User: The target is the methylated-DNA-[protein]-cysteine S-methyltransferase DNA binding domain-containing protein from Pezizomycotina.

Target sequence: MPRTDEAEWWFNAVYEAVREIPPGCVTSYGHIALLLGYPKRPRQVGVCLKHLPAEEGEDFFHSGNVPWQRVVNSKGMVSHRGPGSAERQAEALRAEGVEVQSDSMGEFYVDVARYGWFPDRLPSEVLEEDAEEEEEV

Starting minibinder: GSEEEFLRELREALEEYAEESGDPEKYEEEAEEFMRLVEEMFENFDADEDDEENIEDWVEMFKYIVNQ

Computed backbone of the complex, before any changes:
């Protein structure tokens, strides 16, 4: 398979996976990578989110339809790895009812035990499996 | 160490791609911007995350980004 086709798949797969994160929840870069079958590629998830285009363009996936704010690191830290600043990510999360705290160093954190979303499979994959079972019957 | 070698090899690969392009000035600028992003990802991710990095993956992401 051509490598360029694999990169296109990766960008689209990441954006689609992030769209499945429920509102009011967060997950980690590493967990998105895990769900896509490449658990050792958390940095490559970060690249996709950093390059997420603004809504004003002609791109299919953009900051208005991919909830980039719902991706934090494994410790719940809100970082500047998204398309906006850490402050913009914190503001977007708070608008969804997610509590975002700051420490004495000015870093923003989310309580992953409270708001974390860490399924074994993407909801869309579960729906596909259910449909296949119905066809067998 | 090996992280510095990875970044050096990646930079060299991106520069080689830019040289082969029909618009080398554009691709060199894009490659520099991409390398800043890559360095940020390596500096700012949690130390306890289990990563494997492959030059080919990163080069293909760059190609996808710049040829959209």
């Amino acid at each position: 398979m051509p490598r360029t086709d694999e990169a296109e798949w990766w960008f689209n797969a990441v954006y689609e996976a992030v769209r499945e994160i429920p509102p009011g929840c967060v997950t980690s870069y590493g967990h998105i990578a895990l769900l896509l079958g490449y658990p050792k590629r958390p940095r490559q998830v970060g690249v996709c989110l950093k390059h997420l285009p603004a809504e004003e363009g002609e791109d299919f996936f953009h900051s208005g339809n991919v909830p980039w704010q719902r991706v934090v690191n494994s410790k719940g830290m809100v970082s500047h790895r998204g398309p906006g600043s850490a402050e913009r990510q914190a503001e977007a999360l708070r608008a969804e009812g997610v509590e975002v705290q700051s420490d004495s160093m000015g870093e923003f954190y989310v309580d992953v035990a409270r708001y974390g979303w860490f399924p074994d499979r993407l909801p869309s994959e579960v729906l596909e499996e259910d449909a296949e079972e119905e066809e067998e019957v | 160490g090996s992280e510095e070698e990875f970044l050096r090899e990646l930079r060299e690969a991106l520069e080689e791609y830019a040289e082969e392009s029909g618009d080398p000035e554009k691709y060199e600028e894009e490659a520099e911007e991409f390398m800043r992003l890559v360095e940020e990802m390596f500096e700012n991710f949690d130390a306890d995350e289990d990563d494997e990095e492959n030059i080919e993956d990163w080069v293909e992401m760059f190609k996808y980004i710049v040829n959209q």

Model: All structures and binding outcomes here are computed predictions, and none is measured in an experiment.

User: What does glutamate in place of Asp46, in the binder's second helix, do?

Model: The mutant scores about level with the starting design, which remains the incumbent, the best design so far. Asp46 hydrogen-bonds to the target's Ser74, whereas the longer glutamate forms a salt bridge with neighboring Lys75. One polar contact apparently makes up for the other.

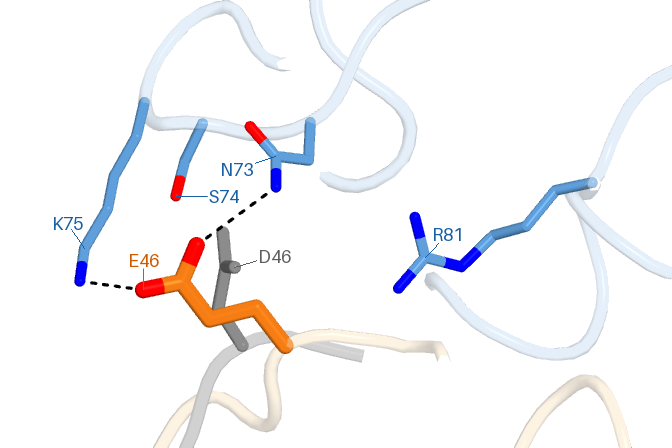
Glutamate in place of Asp46, with the old side chain gray, the new one orange, and target Asn73, Ser74, Lys75 and Arg81 blue. The close-ups each come from a single predicted structure, whose polar contacts are dashed; a bond that most other predictions lack is treated as absent in the text.

User: What if that change comes with aspartate in place of Glu40, in the same helix?

Model: Predicted binding hardly moves, so neither change is kept. Glu46 again pairs with target Lys75, and either acid at binder position 40 only grazes target Lys50. Elsewhere, binder Glu56 loses its salt bridge to target Arg3.

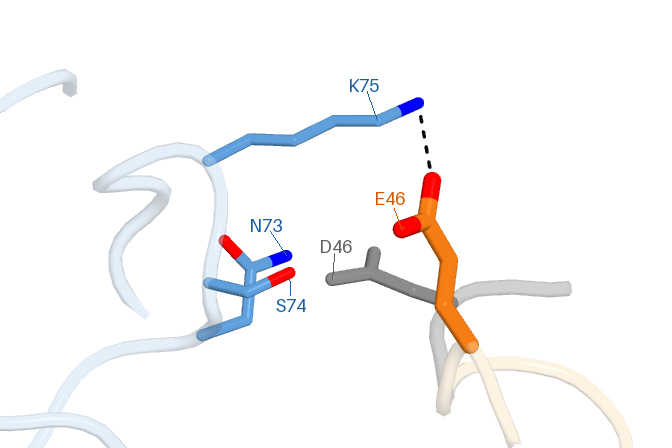
Glutamate in place of Asp46, beside target Asn73, Ser74 and Lys75.

User: How about glutamine in place of Asn44, also in the second helix?

Model: It scores about even with the incumbent and is set aside. Asn44 makes a backbone hydrogen bond to target Arg81, while the longer glutamine rests against that arginine instead. Binder Asp50 also stops leaning on target Lys40, at no evident net cost.

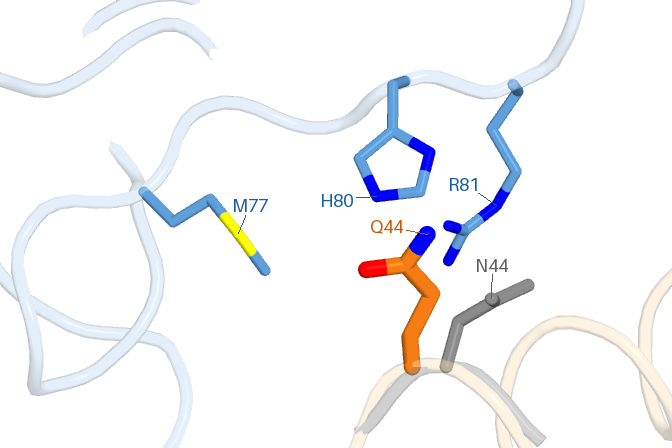
Glutamine in place of Asn44, near target Met77, His80 and Arg81.

User: And aspartate in place of Glu53, in the loop, with tryptophan in place of Glu56, in the third helix?

Model: The pair leaves predicted binding much as it is, and the incumbent stays. The shorter Asp53 preserves the salt bridge to target Arg43. Glu56 lies against target Arg3 and pairs with its charge, but tryptophan only brushes it, suggesting that this salt bridge is dispensable.

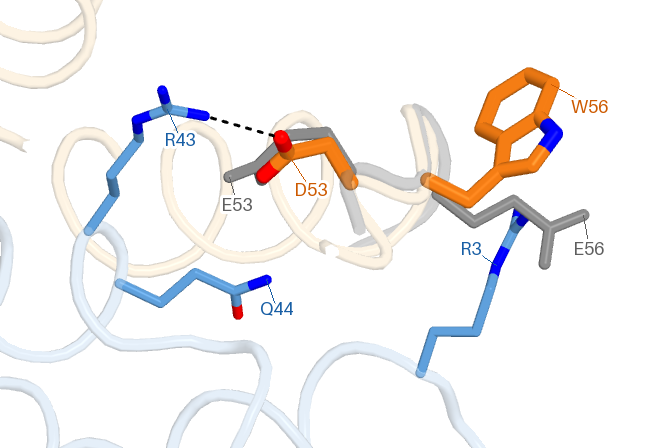
Aspartate in place of Glu53 and tryptophan in place of Glu56, with target Arg3, Arg43 and Gln44.

User: What about asparagine in place of Phe34 and serine in place of Tyr64?

Model: Together they are predicted to diminish binding greatly, and both are dropped. Tyr64, in the third helix, covers target Ala7, Glu8 and Phe11, while Phe34, in the second, skims target Val47 and His51. The mutant cannot be placed reliably, so its contacts are unknown. Swapping two aromatic rings for small polar groups may strip away interface packing or unsettle the binder's fold, but neither change can be blamed alone.

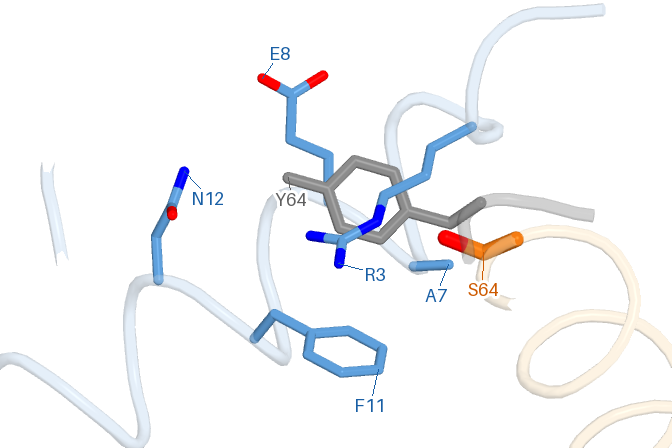
Serine in place of Tyr64, with target Ala7, Glu8 and Phe11 among the residues drawn.

User: Suppose we put methionine in place of Glu3 and phenylalanine in place of Met61.

Model: That mutant scores below the incumbent, which stands. In the first helix, Glu3 lightly touches target Arg43, and methionine finds no lasting contact. In the third, Met61 nestles against target Phe11, Gln44 and Val47; phenylalanine gives up Val47 and reaches target Ala7 and Trp10. Binder Glu56 also loses its bridge to target Arg3. A rigid ring may fit this patch less well than flexible methionine, though the two changes are not separated.

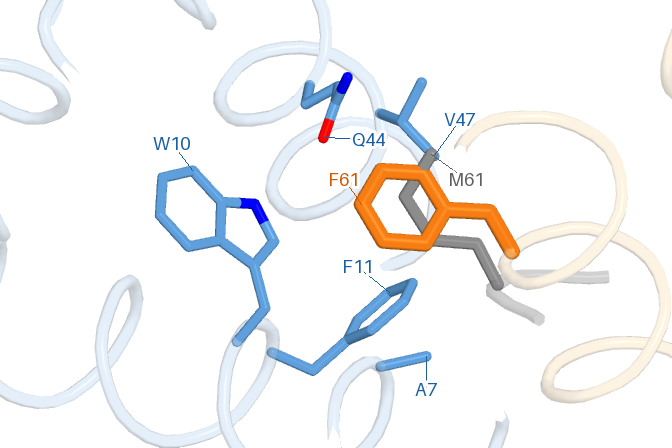
Phenylalanine in place of Met61, among target Ala7, Trp10, Phe11, Gln44 and Val47.

User: What happens with asparagine in place of Asp50, in the loop?

Model: Predicted binding is essentially unchanged, and Asp50 stays. The aspartate rests on target Lys40, which the neutral asparagine scarcely reaches. Binder Glu52 also loses its backbone hydrogen bond to that lysine, so this incumbent seems to depend little on either contact.

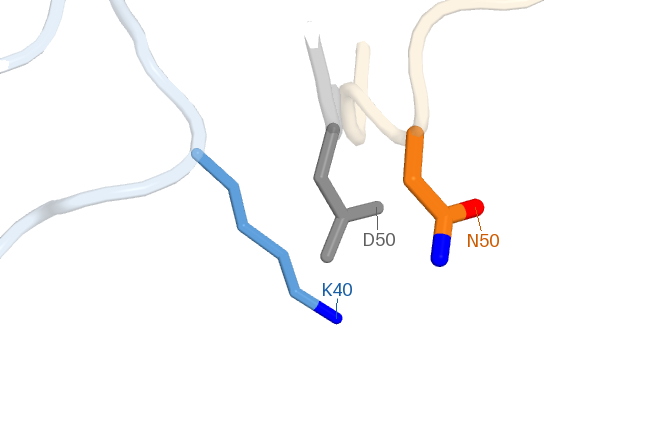
Asparagine in place of Asp50, beside target Lys40.

User: And glutamate in place of Asp51 with phenylalanine in place of Glu52?

Model: This mutant scores roughly level and is not adopted. Asp51 touches target Pro42 and pairs with target Arg43, whereas Glu51 lies against target Lys40. Phe52 gives up both the packing and the backbone hydrogen bond that Glu52 makes with that lysine. The contacts do not explain why these losses cost so little.

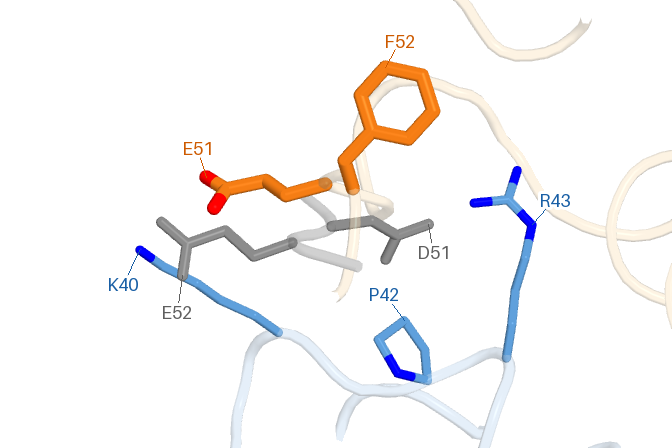
Glutamate in place of Asp51 and phenylalanine in place of Glu52, with target Lys40, Pro42 and Arg43.

User: What about glycine in place of Phe45 and lysine in place of Glu52?

Model: There is little difference in predicted binding, so the incumbent holds. Phe45, in the second helix, sits against target Tyr29, Pro42, Arg43 and Arg81. Glycine merely grazes target Asn73, and Lys52 has no stable partner. New contacts may compensate: binder Glu40 meets target Arg81, binder Met41 meets target Tyr29, and binder Asp46 hydrogen-bonds to the backbone of target Gly30.

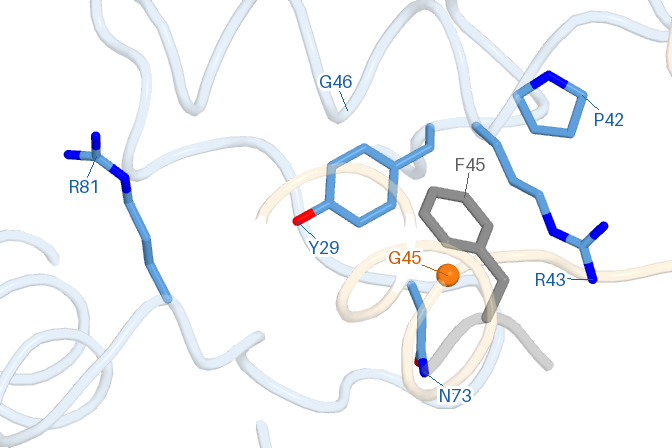
Glycine in place of Phe45, with target Tyr29, Pro42, Arg43, Gly46, Asn73 and Arg81.

User: How does aspartate in place of Glu40 fare alongside alanine in place of Val66?

Model: The pair is predicted to boost binding, and this mutant becomes the incumbent. Where Glu40 only brushes target Lys50 and His80, Asp40 forms a salt bridge with the lysine. Neither valine nor alanine at position 66, in the third helix, holds a target contact. The bridge may help, but Asp40 brings neither bridge nor gain when paired with Glu46, so Ala66 may contribute indirectly.

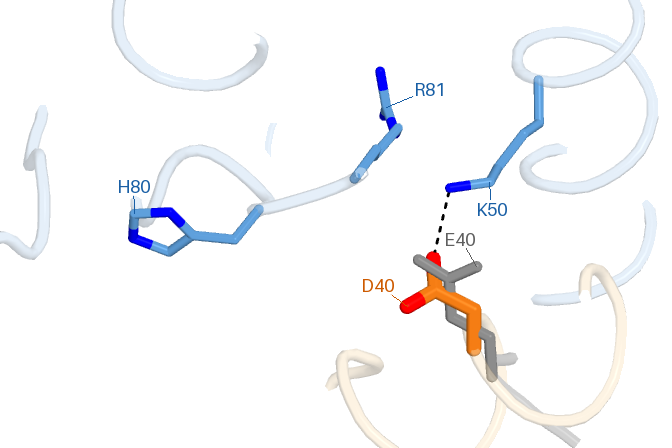
Aspartate in place of Glu40, near target Lys50, His80 and Arg81.

User: On that incumbent, what does proline in place of Glu49 do?

Model: It scores about the same and is not carried forward. This loop glutamate only skims target Pro42 and Ser74, and proline makes no lasting contact, so there appears to be little to lose.

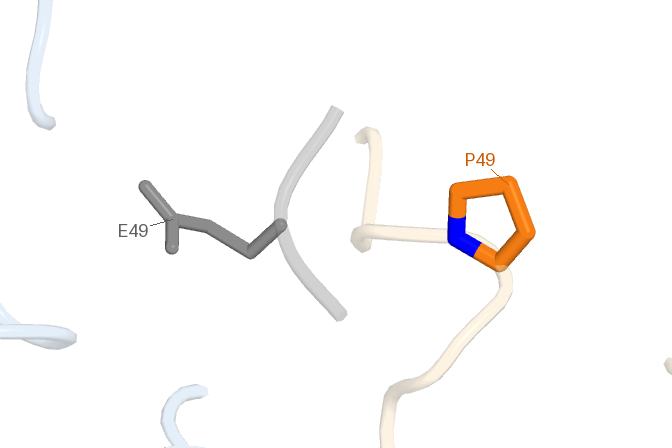
Proline in place of Glu49, with the old binder laid onto the new pose and no target residue close enough to draw.

User: And leucine in place of Asp46?

Model: Leucine is predicted to boost binding greatly, and it joins Asp40 and Ala66 in a new incumbent. Asp46 touches target Asn73 and hydrogen-bonds to target Ser74. Leu46 instead lies against target Tyr29 and Arg43, with a backbone hydrogen bond to the arginine. Binder Phe45 leaves target Pro42 and Arg43 for target Asn73, while binder Asp40 trades its bridge to target Lys50 for packing against target Arg81. A nonpolar side chain probably suits the tyrosine ring and the arginine's hydrocarbon stem better than aspartate or glutamate does.

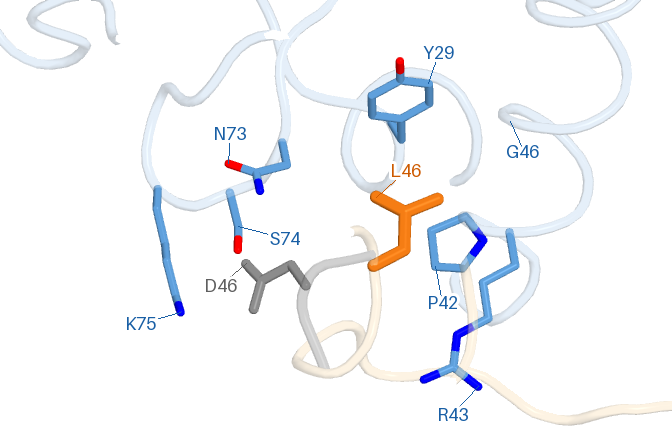
Leucine in place of Asp46, with target residues including Tyr29, Arg43, Asn73 and Ser74.

User: With Leu46 present, what does proline in place of Glu49 do?

Model: Now it scores far below the incumbent and is rejected. Here Glu49 rests on target Pro42 and hydrogen-bonds to target Ser74, and proline does neither. Binder Phe45 also loses its packing against target Asn73 and Met77, and new salt bridges elsewhere do not rescue the mutant. The same change seems to cost more once the residue it removes is engaged, and proline's stiffness may also distort the loop.

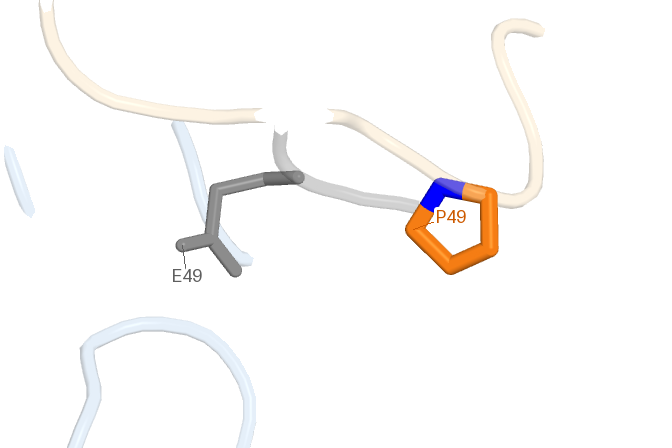
Proline in place of Glu49, with the old binder overlaid on the new pose and no target residue within drawing range.

User: What about asparagine in place of Asp50 on this incumbent?

Model: It is predicted to diminish binding sharply, so Asp50 stays. The aspartate now both lies against target Lys40 and forms a salt bridge with it, while asparagine just grazes target Pro39 and Lys40. The two side chains are similar in size, which points to charge. That also fits the earlier level result, when there is no bridge to lose.

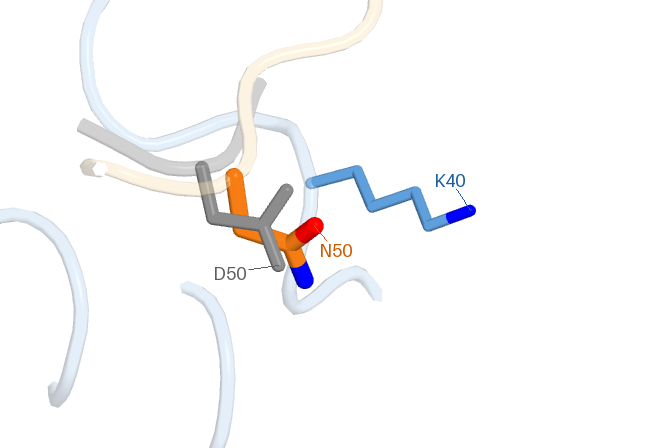
Asparagine in place of Asp50, next to target Lys40.

User: And alanine in place of Ser2 with aspartate in place of Trp58?

Model: The mutant scores far below the incumbent and is discarded. Binder position 2 has no steady target contact either way. Trp58, in the third helix, spreads across target Arg43, Gln44 and Val47, whereas aspartate offers a salt bridge to the arginine and a hydrogen bond to the glutamine. Binder Phe45 loses packing too. Polar links probably cannot replace the broad ring, although that change is not tested alone.

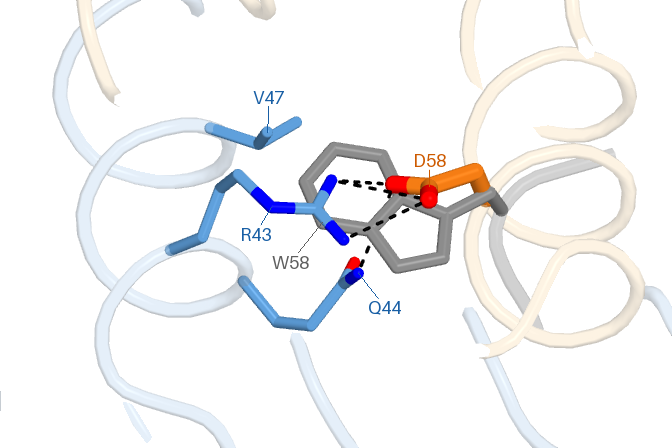
Aspartate in place of Trp58, with target Arg43, Gln44 and Val47.

User: What does glutamine in place of Glu52 do?

Model: Binding is predicted to diminish greatly, and Glu52 is retained. Glutamine keeps the same packing and backbone hydrogen bond with target Lys40, so its own contacts do not explain the drop. However, binder Leu46 and Ala47 both lose backbone hydrogen bonds to target Arg43. The charge may help position this incumbent's loop, a role it apparently lacks in the starting design, where mutants carrying phenylalanine or lysine here score about level.

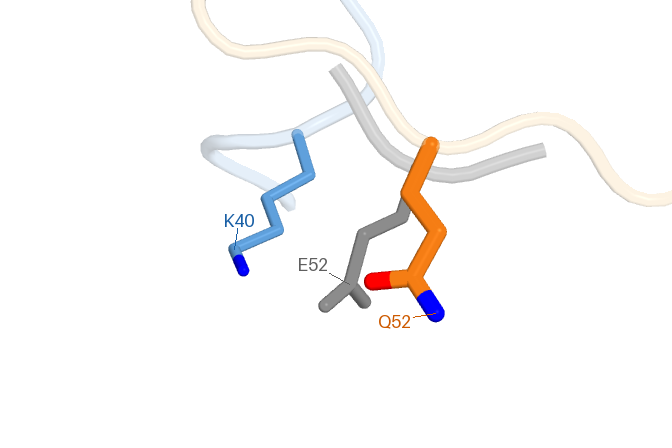
Glutamine in place of Glu52, beside target Lys40.

User: How about tyrosine in place of Trp58?

Model: Tyrosine scores below tryptophan, and the incumbent is unchanged. The smaller ring keeps target Gln44 but lets go of target Arg43 and Val47. Binder Leu46, Ala47 and Asp51 also lose hydrogen bonds to that arginine. Being aromatic seems insufficient here, as tryptophan's breadth may both cover the target helix and support the loop's contacts.

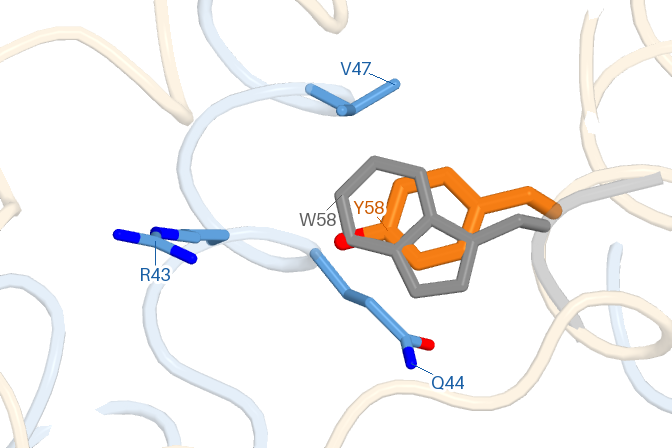
Tyrosine in place of Trp58, with target Arg43, Gln44 and Val47.

User: What about aspartate in place of Asn44 with leucine in place of Asn54?

Model: These changes are predicted to diminish binding steeply, and neither is kept. In the incumbent, neither asparagine has a lasting target contact, nor does the new Leu54 in the mutant's loop. Asp44 gains a hydrogen bond to target Ser79, but binder Phe45 comes away from target Val78 and Ser79, and binder Asp40 from target Arg81. The new bond may displace more useful packing, or leucine may disturb the loop.

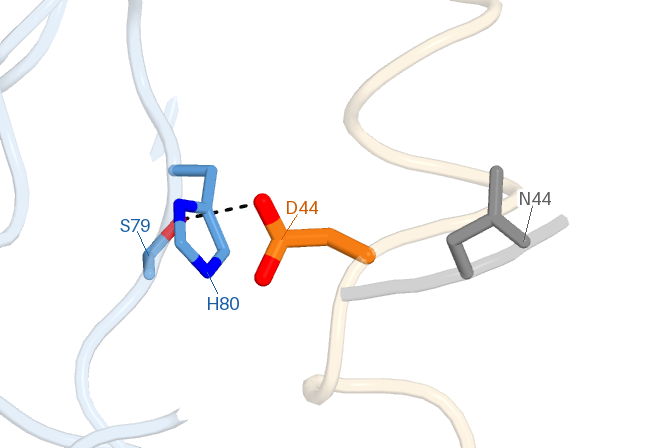
Aspartate in place of Asn44, near target Ser79 and His80.

User: And aspartate in place of Asn44 with proline in place of Glu49?

Model: This mutant scores far below the incumbent, which stays. Asp44 hydrogen-bonds to target Ser79 and the backbone of target His80, while Pro49 forfeits the contacts with target Pro42 and Ser74. The binder shifts on the target, and its Phe45 loses hold of target Asn73. Proline alone causes a large drop on this incumbent, so aspartate fails to rescue it but is not shown to be harmful itself.

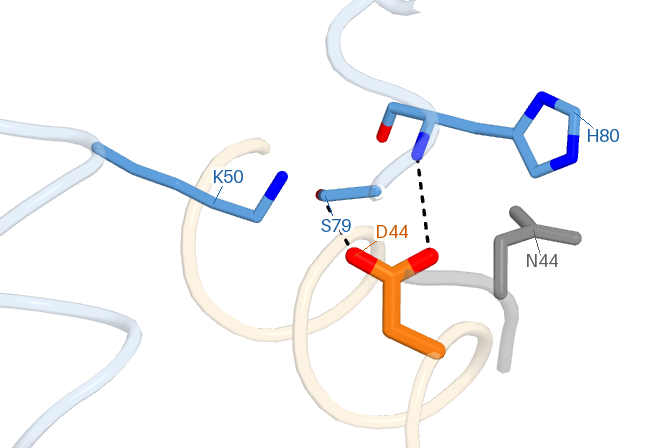
Aspartate in place of Asn44, with the old binder laid onto the new pose and target Lys50, Ser79 and His80 drawn.

User: Which design comes out best overall?

Model: It is the one with aspartate in place of Glu40, leucine in place of Asp46 and alanine in place of Val66. It scores far above the start, and its interface is predicted with confidence.

Final sequence: GSEEEFLRELREALEEYAEESGDPEKYEEEAEEFMRLVEDMFENFLADEDDEENIEDWVEMFKYIANQ

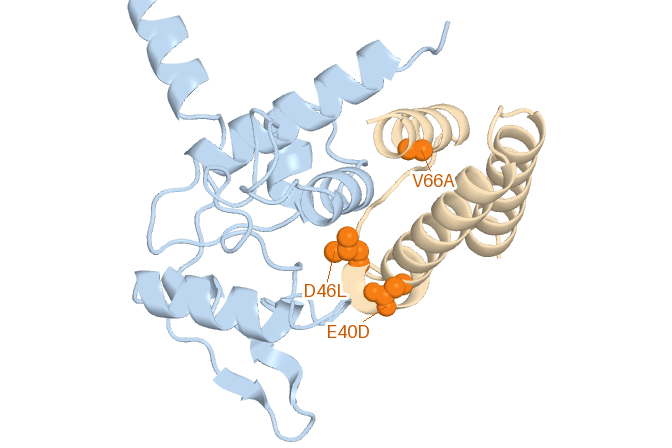
The whole final complex, with the target pale blue, the binder pale orange and the side chains that differ from the start as orange spheres.

User: What does this target want from a binder?

Model: The predictions favor nonpolar packing from two helices, joined by an acidic loop that faces the target's Lys40 and Arg43. In the second helix, the clearest preference is leucine over an acid at position 46, against target Tyr29 and Arg43, with binder Phe45 settling on target Asn73 and Met77 through Ser79. In the third, they favor tryptophan at 58, spanning target Arg43, Gln44 and Val47. Binder Met61 and Tyr64 around target Phe11, and binder Phe34 beside target His51, also look worth keeping, though that evidence comes from paired changes.

With Leu46 present, the predictions favor Glu49, Asp50 and Glu52 in the binder's loop. They disfavor proline at 49, neutral amides at 50 and 52, and smaller side chains at 58. They also argue against giving up broad packing for an extra polar bond, or assuming that a loop position stays tolerant after a neighbor changes.